# Designing a nanobody for a Thorarchaeota single-stranded DNA binding protein

How can a binder accommodate acids, a base and hydrophobic side chains crowded together? This site, on the OB-fold domain of an Ssb-like protein from a Thorarchaeota archaeon, presents all three, along with exposed backbone. All structures and binding effects here are computed estimates, untested by experiment.

Target: MSSQSETNVTTIAKLQPTDSYYNIRFVVMDKGDSRIVRIRPSDRKALVCDVTVADETASIRLTLWNDDVDFIETGRAYALTGGRVGLYDESMFLTRGRGGAFRQIDEDLVPCSDPDMSRPFAWKQVRSRKRSERGTPLTGHRTGEMRGYSRRKGF

Starting nanobody: QVQLVESGGGLVQPGGSLRLSCVASGFTVSSYRMNWFRQAPGKEREFVAGVIRKGGRTYYADSVKGRFTVSRDDAKNTVYLQMNSLKPEDTGVYYCKRIGTSSAPDLWGQGTQVTVSS

Folding the sequences together gives this model.
Amino acid sequence: MSSQSETNVTTIAKLQPTDSYYNIRFVVMDKGDSRIVRIRPSDRKALVCDVTVADETASIRLTLWNDDVDFIETGRAYALTGGRVGLYDESMFLTRGRGGAFRQIDEDLVPCSDPDMSRPFAWKQVRSRKRSERGTPLTGHRTGEMRGYSRRKGF
Amino acid sequence: QVQLVESGGGLVQPGGSLRLSCVASGFTVSSYRMNWFRQAPGKEREFVAGVIRKGGRTYYADSVKGRFTVSRDDAKNTVYLQMNSLKPEDTGVYYCKRIGTSSAPDLWGQGTQVTVSS
């Protein structure tokens, strides 16, 4: 195991809704109610729960599925390898991704709730539009291709 | 053997203040991330505030930021929650929690009731 895999951590403030995989560290700030949903087209039942997570730079909503719902506990710190960022209603959200993994960590990570990267259009203000004096951003995603909670794949 | 005991809850009017204490026995609070949680009737426990191990830096849920202050007194092995400008939405049972590590499990106190009502 190489320490170099741990040096590629992306801060939450730098997340963007792209095809990238992210390695992220965070504290779980808030955990919503869990619920059972049916996933199209397989019609399988899945347990889903939204949590708010934060690192020292920002916060974001994380959607948890199935066994992850019980694994992820409020107030605890975790690392996520292979995380994915999606859009729902112009709001970013984080997911583990099929190939990703959570791991509890003991680091003294101090979470900061501001900015909230799940605020609608936050992804435009932080990454593409604030730094460009040129017109239209080149890489914006529209949410019409995404429905409900989704990982990039399969929706 | 190891335990956390919360105290300082009570009935208070909106706009009032309370100070909660969480006294630890059997371990050193500065060796762990320590959190406050609260639970309203019929709801899940929610994070309120925390203090990290090293340096004692603090962090807060958005709903309490600017109104609540968490602190730690290492000499008394105690974590405090100062709650100001209380609102009815702050009503609930407040719990102190030691956040576990790979070598030590989570530990909850039994809680102290806070009721904000006119």

Numbering is sequential along each chain, not by an antibody scheme. Changes always refer to the binder, and target residues are labelled as such. Both chains have a D106. Each design is built on and compared with the current lead, initially the starting nanobody.

## Design 1: S31D, I52T, G100A, S103E

Q: How do these changes across all three CDRs fare?

A: They underperform in silico. In CDR2, I52 lies against target D108 and V110, but the smaller, polar threonine keeps only D108. CDR3 position 100 loses its backbone hydrogen bond to target Q104, and binder R53 loses its salt bridge to target D108. Positions 31 and 103 make no lasting contact either way.

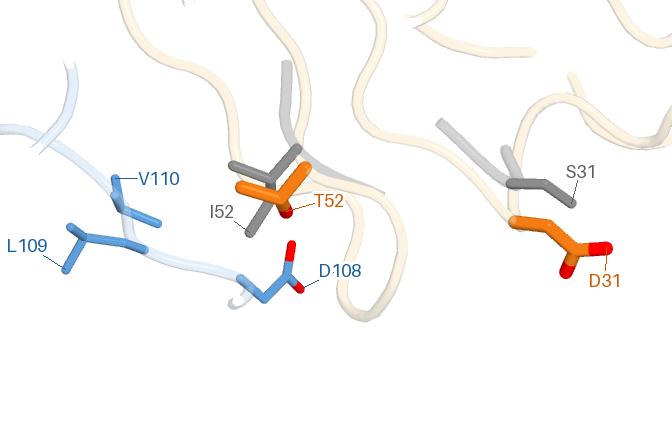
I52T and S31D with target D108, L109 and V110; close-ups show old side chains in gray, new ones in orange and target residues in blue. In every panel, a dashed line is a polar contact in that particular model; only those that persist from model to model count as bonds in the text.

## Design 2: Y59H, S102L

Q: What about histidine in CDR2 and leucine in CDR3?

A: The pair is expected to hurt. H59 still rests on target P111, and L102 gains a backbone hydrogen bond to target D106. However, CDR1 residues R33 and N35 lose bonds to the backbone of target E107 and G75, respectively, which may outweigh that gain.

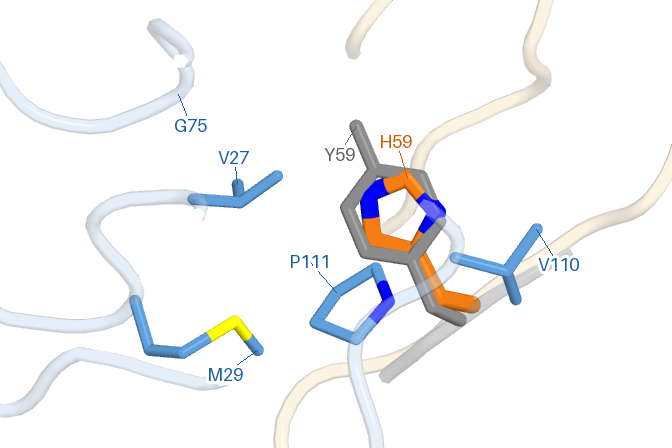
Y59H with target V27, V110 and P111.

## Design 3: R57G, I99L, S102Y, D106N

Q: What follows from these changes in CDR2 and CDR3?

A: The design underperforms in silico. G57 gives up most of arginine's contact with target V110. N106 hydrogen-bonds to target E73 and R76, relieving a like-charge pairing with the first but sacrificing a salt bridge to the second. L99 still meets target R76, and Y102 finds no stable partner.

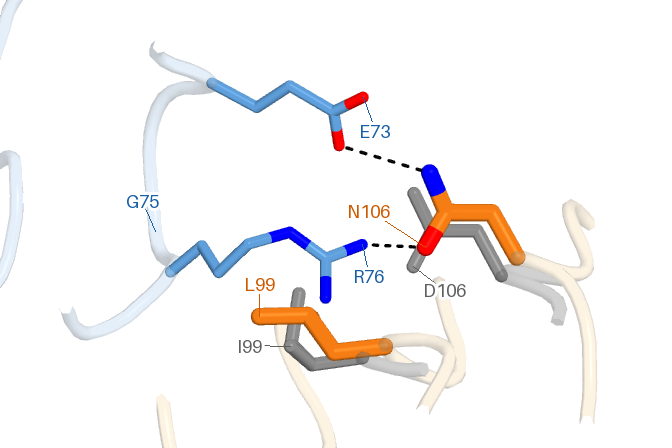
D106N and I99L with target E73, G75 and R76.

## Design 4: I52L, T101S

Q: Do two conservative changes matter?

A: They are expected to help, and this becomes the current lead. L52 keeps both target D108 and V110. The smaller S101 only grazes target D106, which now forms a salt bridge with binder R33. That pairing may compensate for contacts lost at binder 99 and 100.

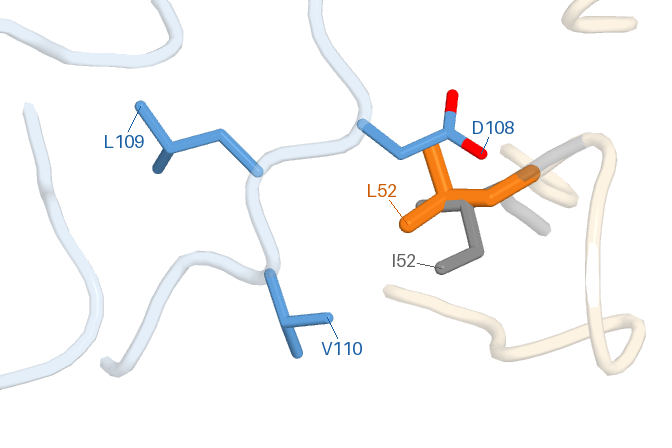
I52L with target D108, L109 and V110.

## Design 5: R53A, K54D

Q: What happens when CDR2 exchanges two basic residues?

A: The design underperforms badly in silico, with no reliably modelled complex. R53 had formed salt bridges with target D106 and D108, while the K54 backbone bonded to target D108. Removing both positive charges and adding an acid plausibly clashes with this acidic loop.

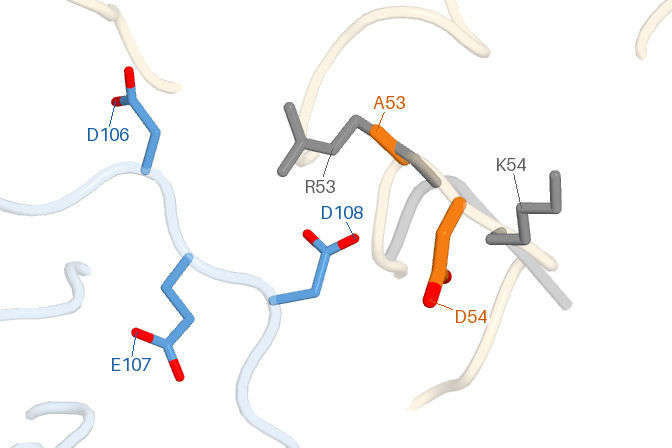
R53A and K54D with target D106, E107 and D108.

## Design 6: R57K, D106E

Q: How do two charge-preserving changes compare?

A: They are expected to hurt greatly, and the binder's placement becomes uncertain. In the current lead, R57 lies against target V110 and binder D106 pairs with target R76. Side-chain length and shape may matter as well as charge.

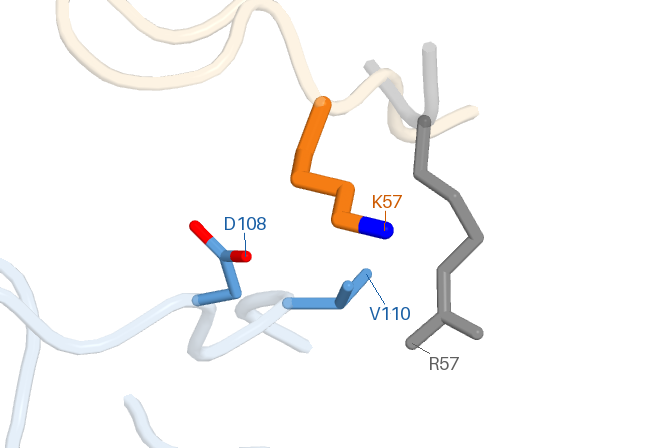
R57K with target D108 and V110.

## Design 7: G55P, G100S, S102A, P105G

Q: What does changing glycines, a serine and a proline do?

A: This design outperforms in silico and becomes the current lead. In CDR3, position 100 goes from grazing target R76 to a backbone hydrogen bond with it, and unchanged S103 bonds to target E73. A102 brushes target R76 and Q104, while P55 and G105 make no lasting contact. A better-seated CDR3 is plausible, though no single change can take the credit.

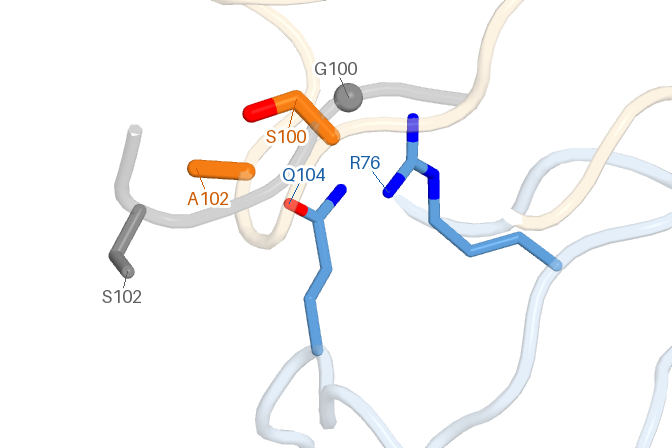
G100S and S102A with target R76 and Q104.

## Design 8: R33E, N35Y, L52I, I99T

Q: How does this set, spanning all three CDRs, perform?

A: It underperforms severely in silico, leaving no trustworthy pose. R33E turns the salt-bridge partner of target D106 into a like charge, and N35Y puts a bulky ring where an amide bonded to the backbone of target G75. Either could be costly. I52 restores the starting residue, and I99 had only grazed target R76.

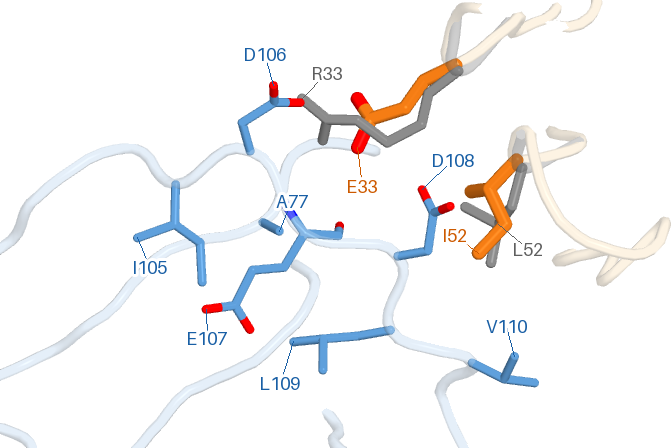
R33E and L52I, laid onto the earlier design's pose, with target D106, E107, D108 and V110.

## Design 9: R53G, A104S

Q: What about glycine in CDR2 with serine in CDR3?

A: A large loss is expected, and the pose is unresolved. Glycine cannot make R53's salt bridges to target D106 and D108, whereas binder A104 had no lasting contact to lose.

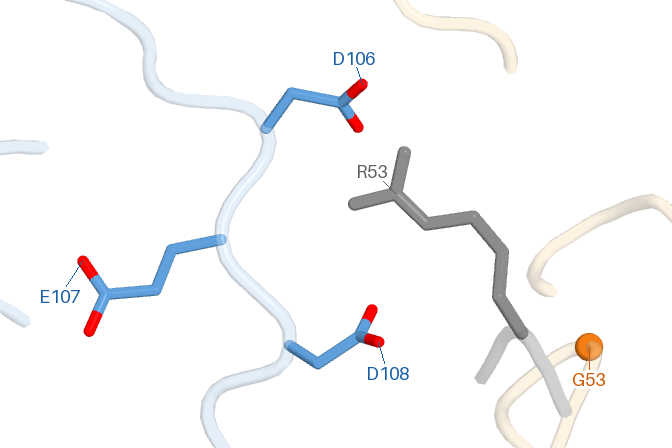
R53G with target D106, E107 and D108.

## Design 10: R53G, T58S

Q: And the same glycine with a different serine?

A: Again it underperforms badly in silico, without a dependable pose. T58 had only brushed target V110, so the shared loss of R53 is the likelier cause in this background.

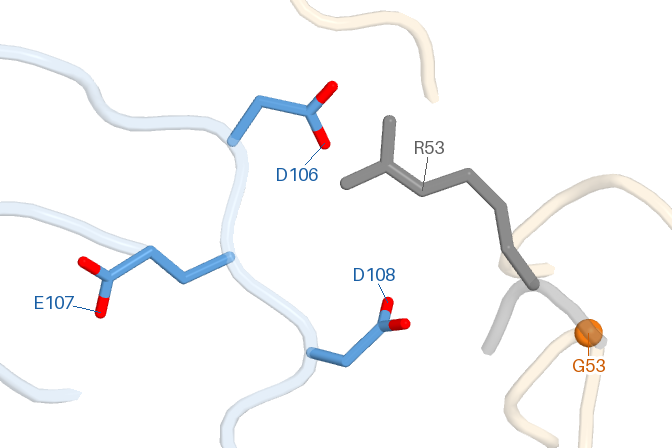
R53G with target D106, E107 and D108.

## Design 11: S31D, L52V

Q: How does a CDR1 acid combine with a shorter CDR2 side chain?

A: The combination is expected to hurt. V52 retains target D108 and V110, and D31, like serine, has no steady partner. Binder R33 trades its salt bridge with target D106 for bonds to the backbone of target E107 and L109. These contacts do not clearly explain the decline.

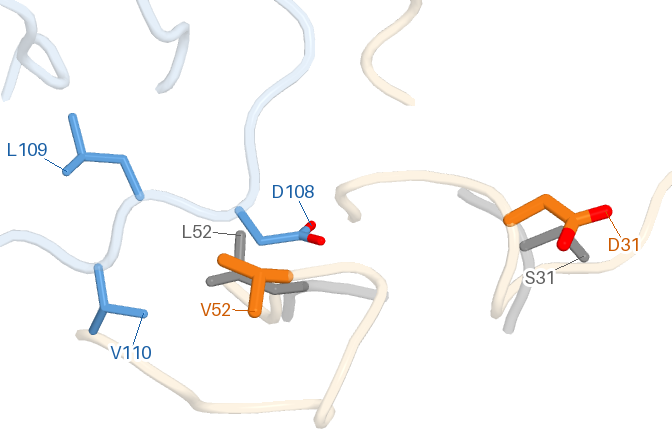
L52V and S31D with target D108, L109 and V110.

## Design 12: L52Y, A102E

Q: What do an aromatic ring and a CDR3 acid bring?

A: The design underperforms by a wide margin in silico. Y52 keeps leucine's contacts and adds target L109, including a hydrogen bond to its backbone, while E102 still only skims target R76 and Q104. Binder R53 stops lying against target D108 but bonds to it through its backbone. The contacts leave so large a drop unexplained.

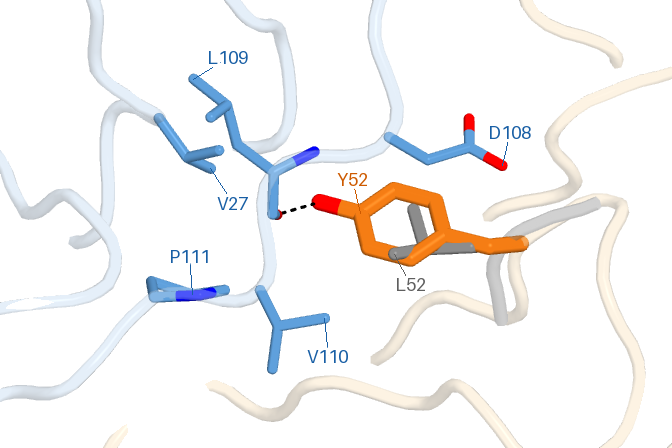
L52Y with target D108, L109 and V110.

## Design 13: R33K, D106S

Q: What results from lysine in CDR1 and serine in CDR3?

A: They are expected to hurt substantially, and no clear pose emerges. Serine forfeits the salt bridge to target R76. Lysine keeps the charge facing target D106 but lacks arginine's broad hydrogen-bonding group.

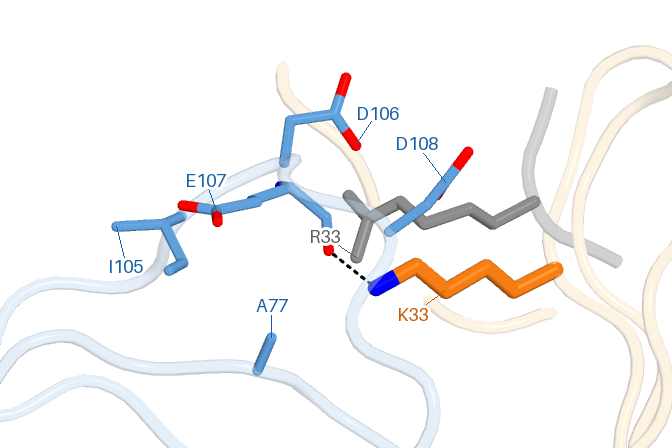
R33K with target D106, E107 and D108.

## Design 14: L52V, R53G

Q: What happens when these CDR2 neighbours shrink together?

A: The pair outperforms in silico and becomes the current lead. V52 keeps only target D108, and G53 gives up both salt bridges. Binder R33 leaves target D106 and the like-charged R76, bonding instead to the backbone of target E107 and L109, while framework F47 gains target M29. Each change appeared earlier in losing designs, so together they may let the binder settle differently.

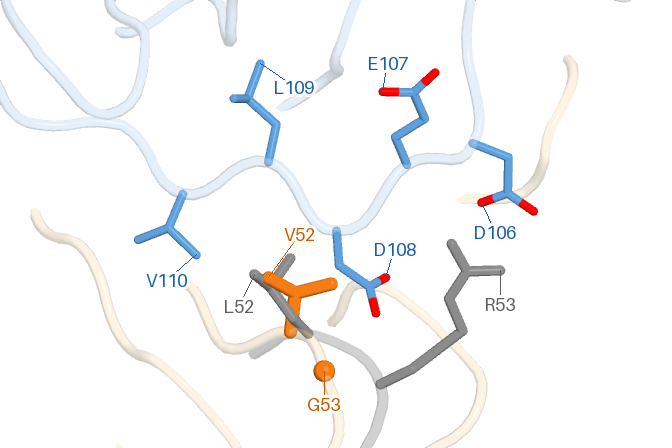
L52V and R53G with target D106, D108 and V110.

## Design 15: V52A, S100R

Q: How does a smaller residue in CDR2 go with a larger one in CDR3?

A: A steep loss is expected, with the pose left in doubt. Alanine trims the side chain resting on target D108. Arginine brings bulk and like charge where the S100 backbone bonded to target R76.

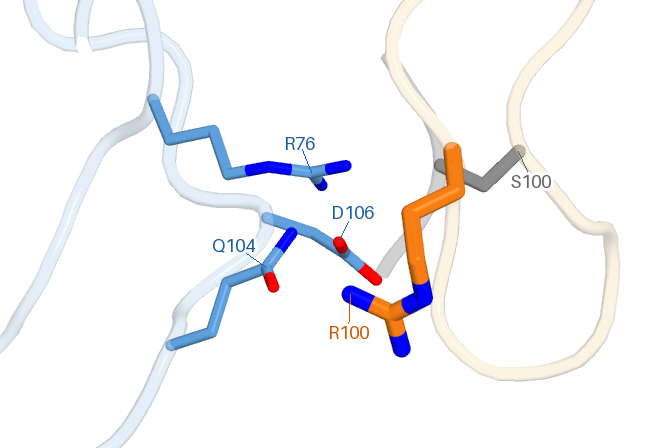
S100R with target R76, Q104 and D106.

## Design 16: G53V, D106V

Q: What do two valines do?

A: They underperform heavily in silico, and the complex cannot be placed reliably. V106 cannot form a salt bridge with target R76, and V53 may crowd target D108, which glycine only grazed.

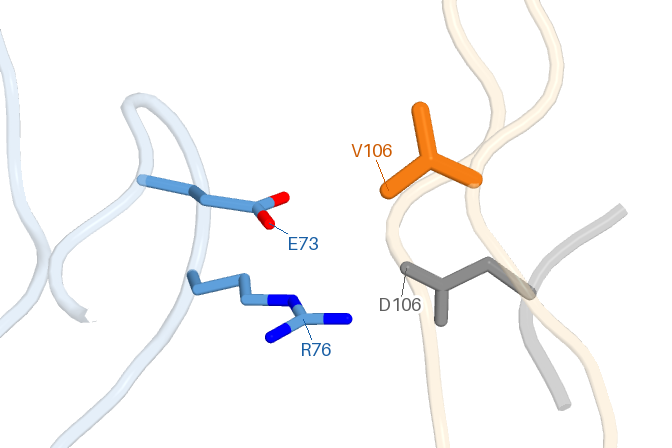
D106V with target E73 and R76.

## Design 17: I99D, S103E

Q: How does CDR3 respond to two more acids?

A: They are expected to hurt sharply, yielding no credible pose. I99 had lain against target R76, and S103 had hydrogen-bonded to target E73, R76 and Q104. Although the arginine could attract acids, nearby target E73 may repel them.

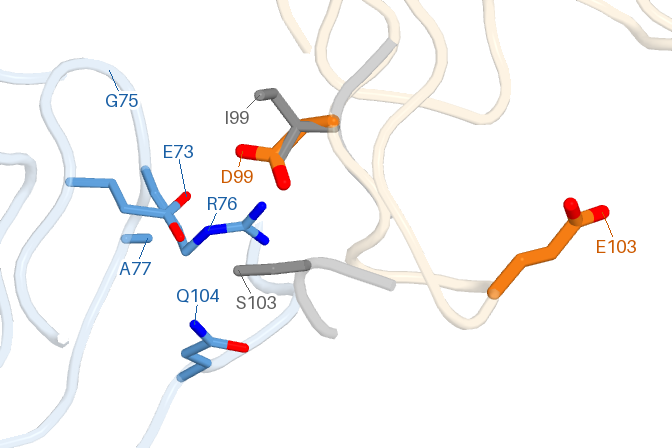
S103E and I99D, laid onto the earlier design's pose, with target E73, R76 and Q104.

## Design 18: R33G, N35Q, S100D, D106Y

Q: What comes of changing CDR1 and CDR3 together?

A: The design underperforms markedly in silico, with no settled pose. G33 cannot reproduce arginine's bonds to target E107 and L109, and Q35 lengthens the amide that reached target G75. Both CDR3 changes alter partners of target R76, removing the salt bridge from binder 106.

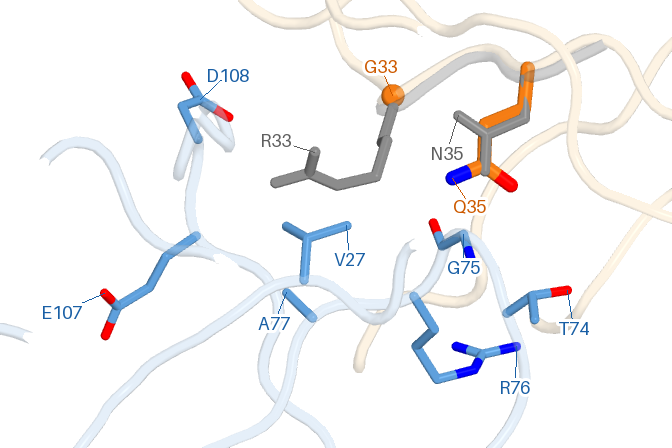
R33G and N35Q, laid onto the earlier design's pose, with target G75, E107 and D108.

## What this target wants

Design 14 is the best overall and is predicted to far outperform the start. It carries I52V, R53G, G55P, G100S, T101S, S102A and P105G.

Final nanobody: QVQLVESGGGLVQPGGSLRLSCVASGFTVSSYRMNWFRQAPGKEREFVAGVVGKPGRTYYADSVKGRFTVSRDDAKNTVYLQMNSLKPEDTGVYYCKRISSASAGDLWGQGTQVTVSS

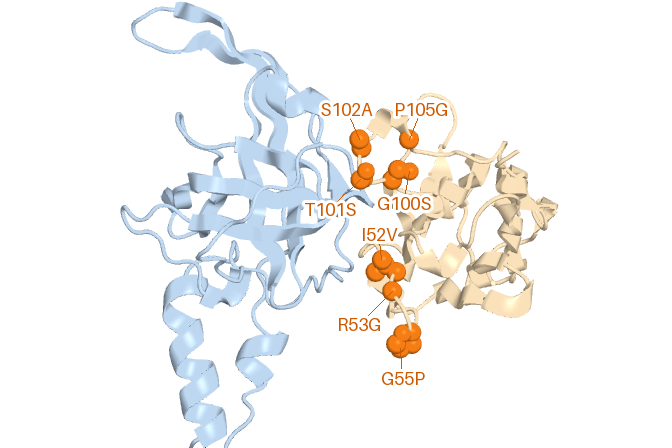
The final complex, with the target pale blue, the binder pale orange and side chains that differ from the start as orange spheres.

The predictions favor polar groups that reach the target's backbone: R33 for target E107 and L109, and N35 for target G75. Around target R76, they favor hydrophobic I99, small serines at 100 and 103, and aspartate at binder 106. Binder K97 pairs with target E73.

Broad side chains supply the packing, with F37 on target T74, F47 on target M29 and G75, and Y59 on target V110 and P111. R57 both covers target V110 and forms a salt bridge with target E56. Beside target D108, the preference appears coupled: a medium aliphatic residue at 52, either leucine with R53 or, better, valine with G53.

The predictions argue against adding acids to the CDRs or replacing binder R33, N35, R57 or D106. Every design doing so underperforms, although each also carries other changes, so these individual preferences remain inferences.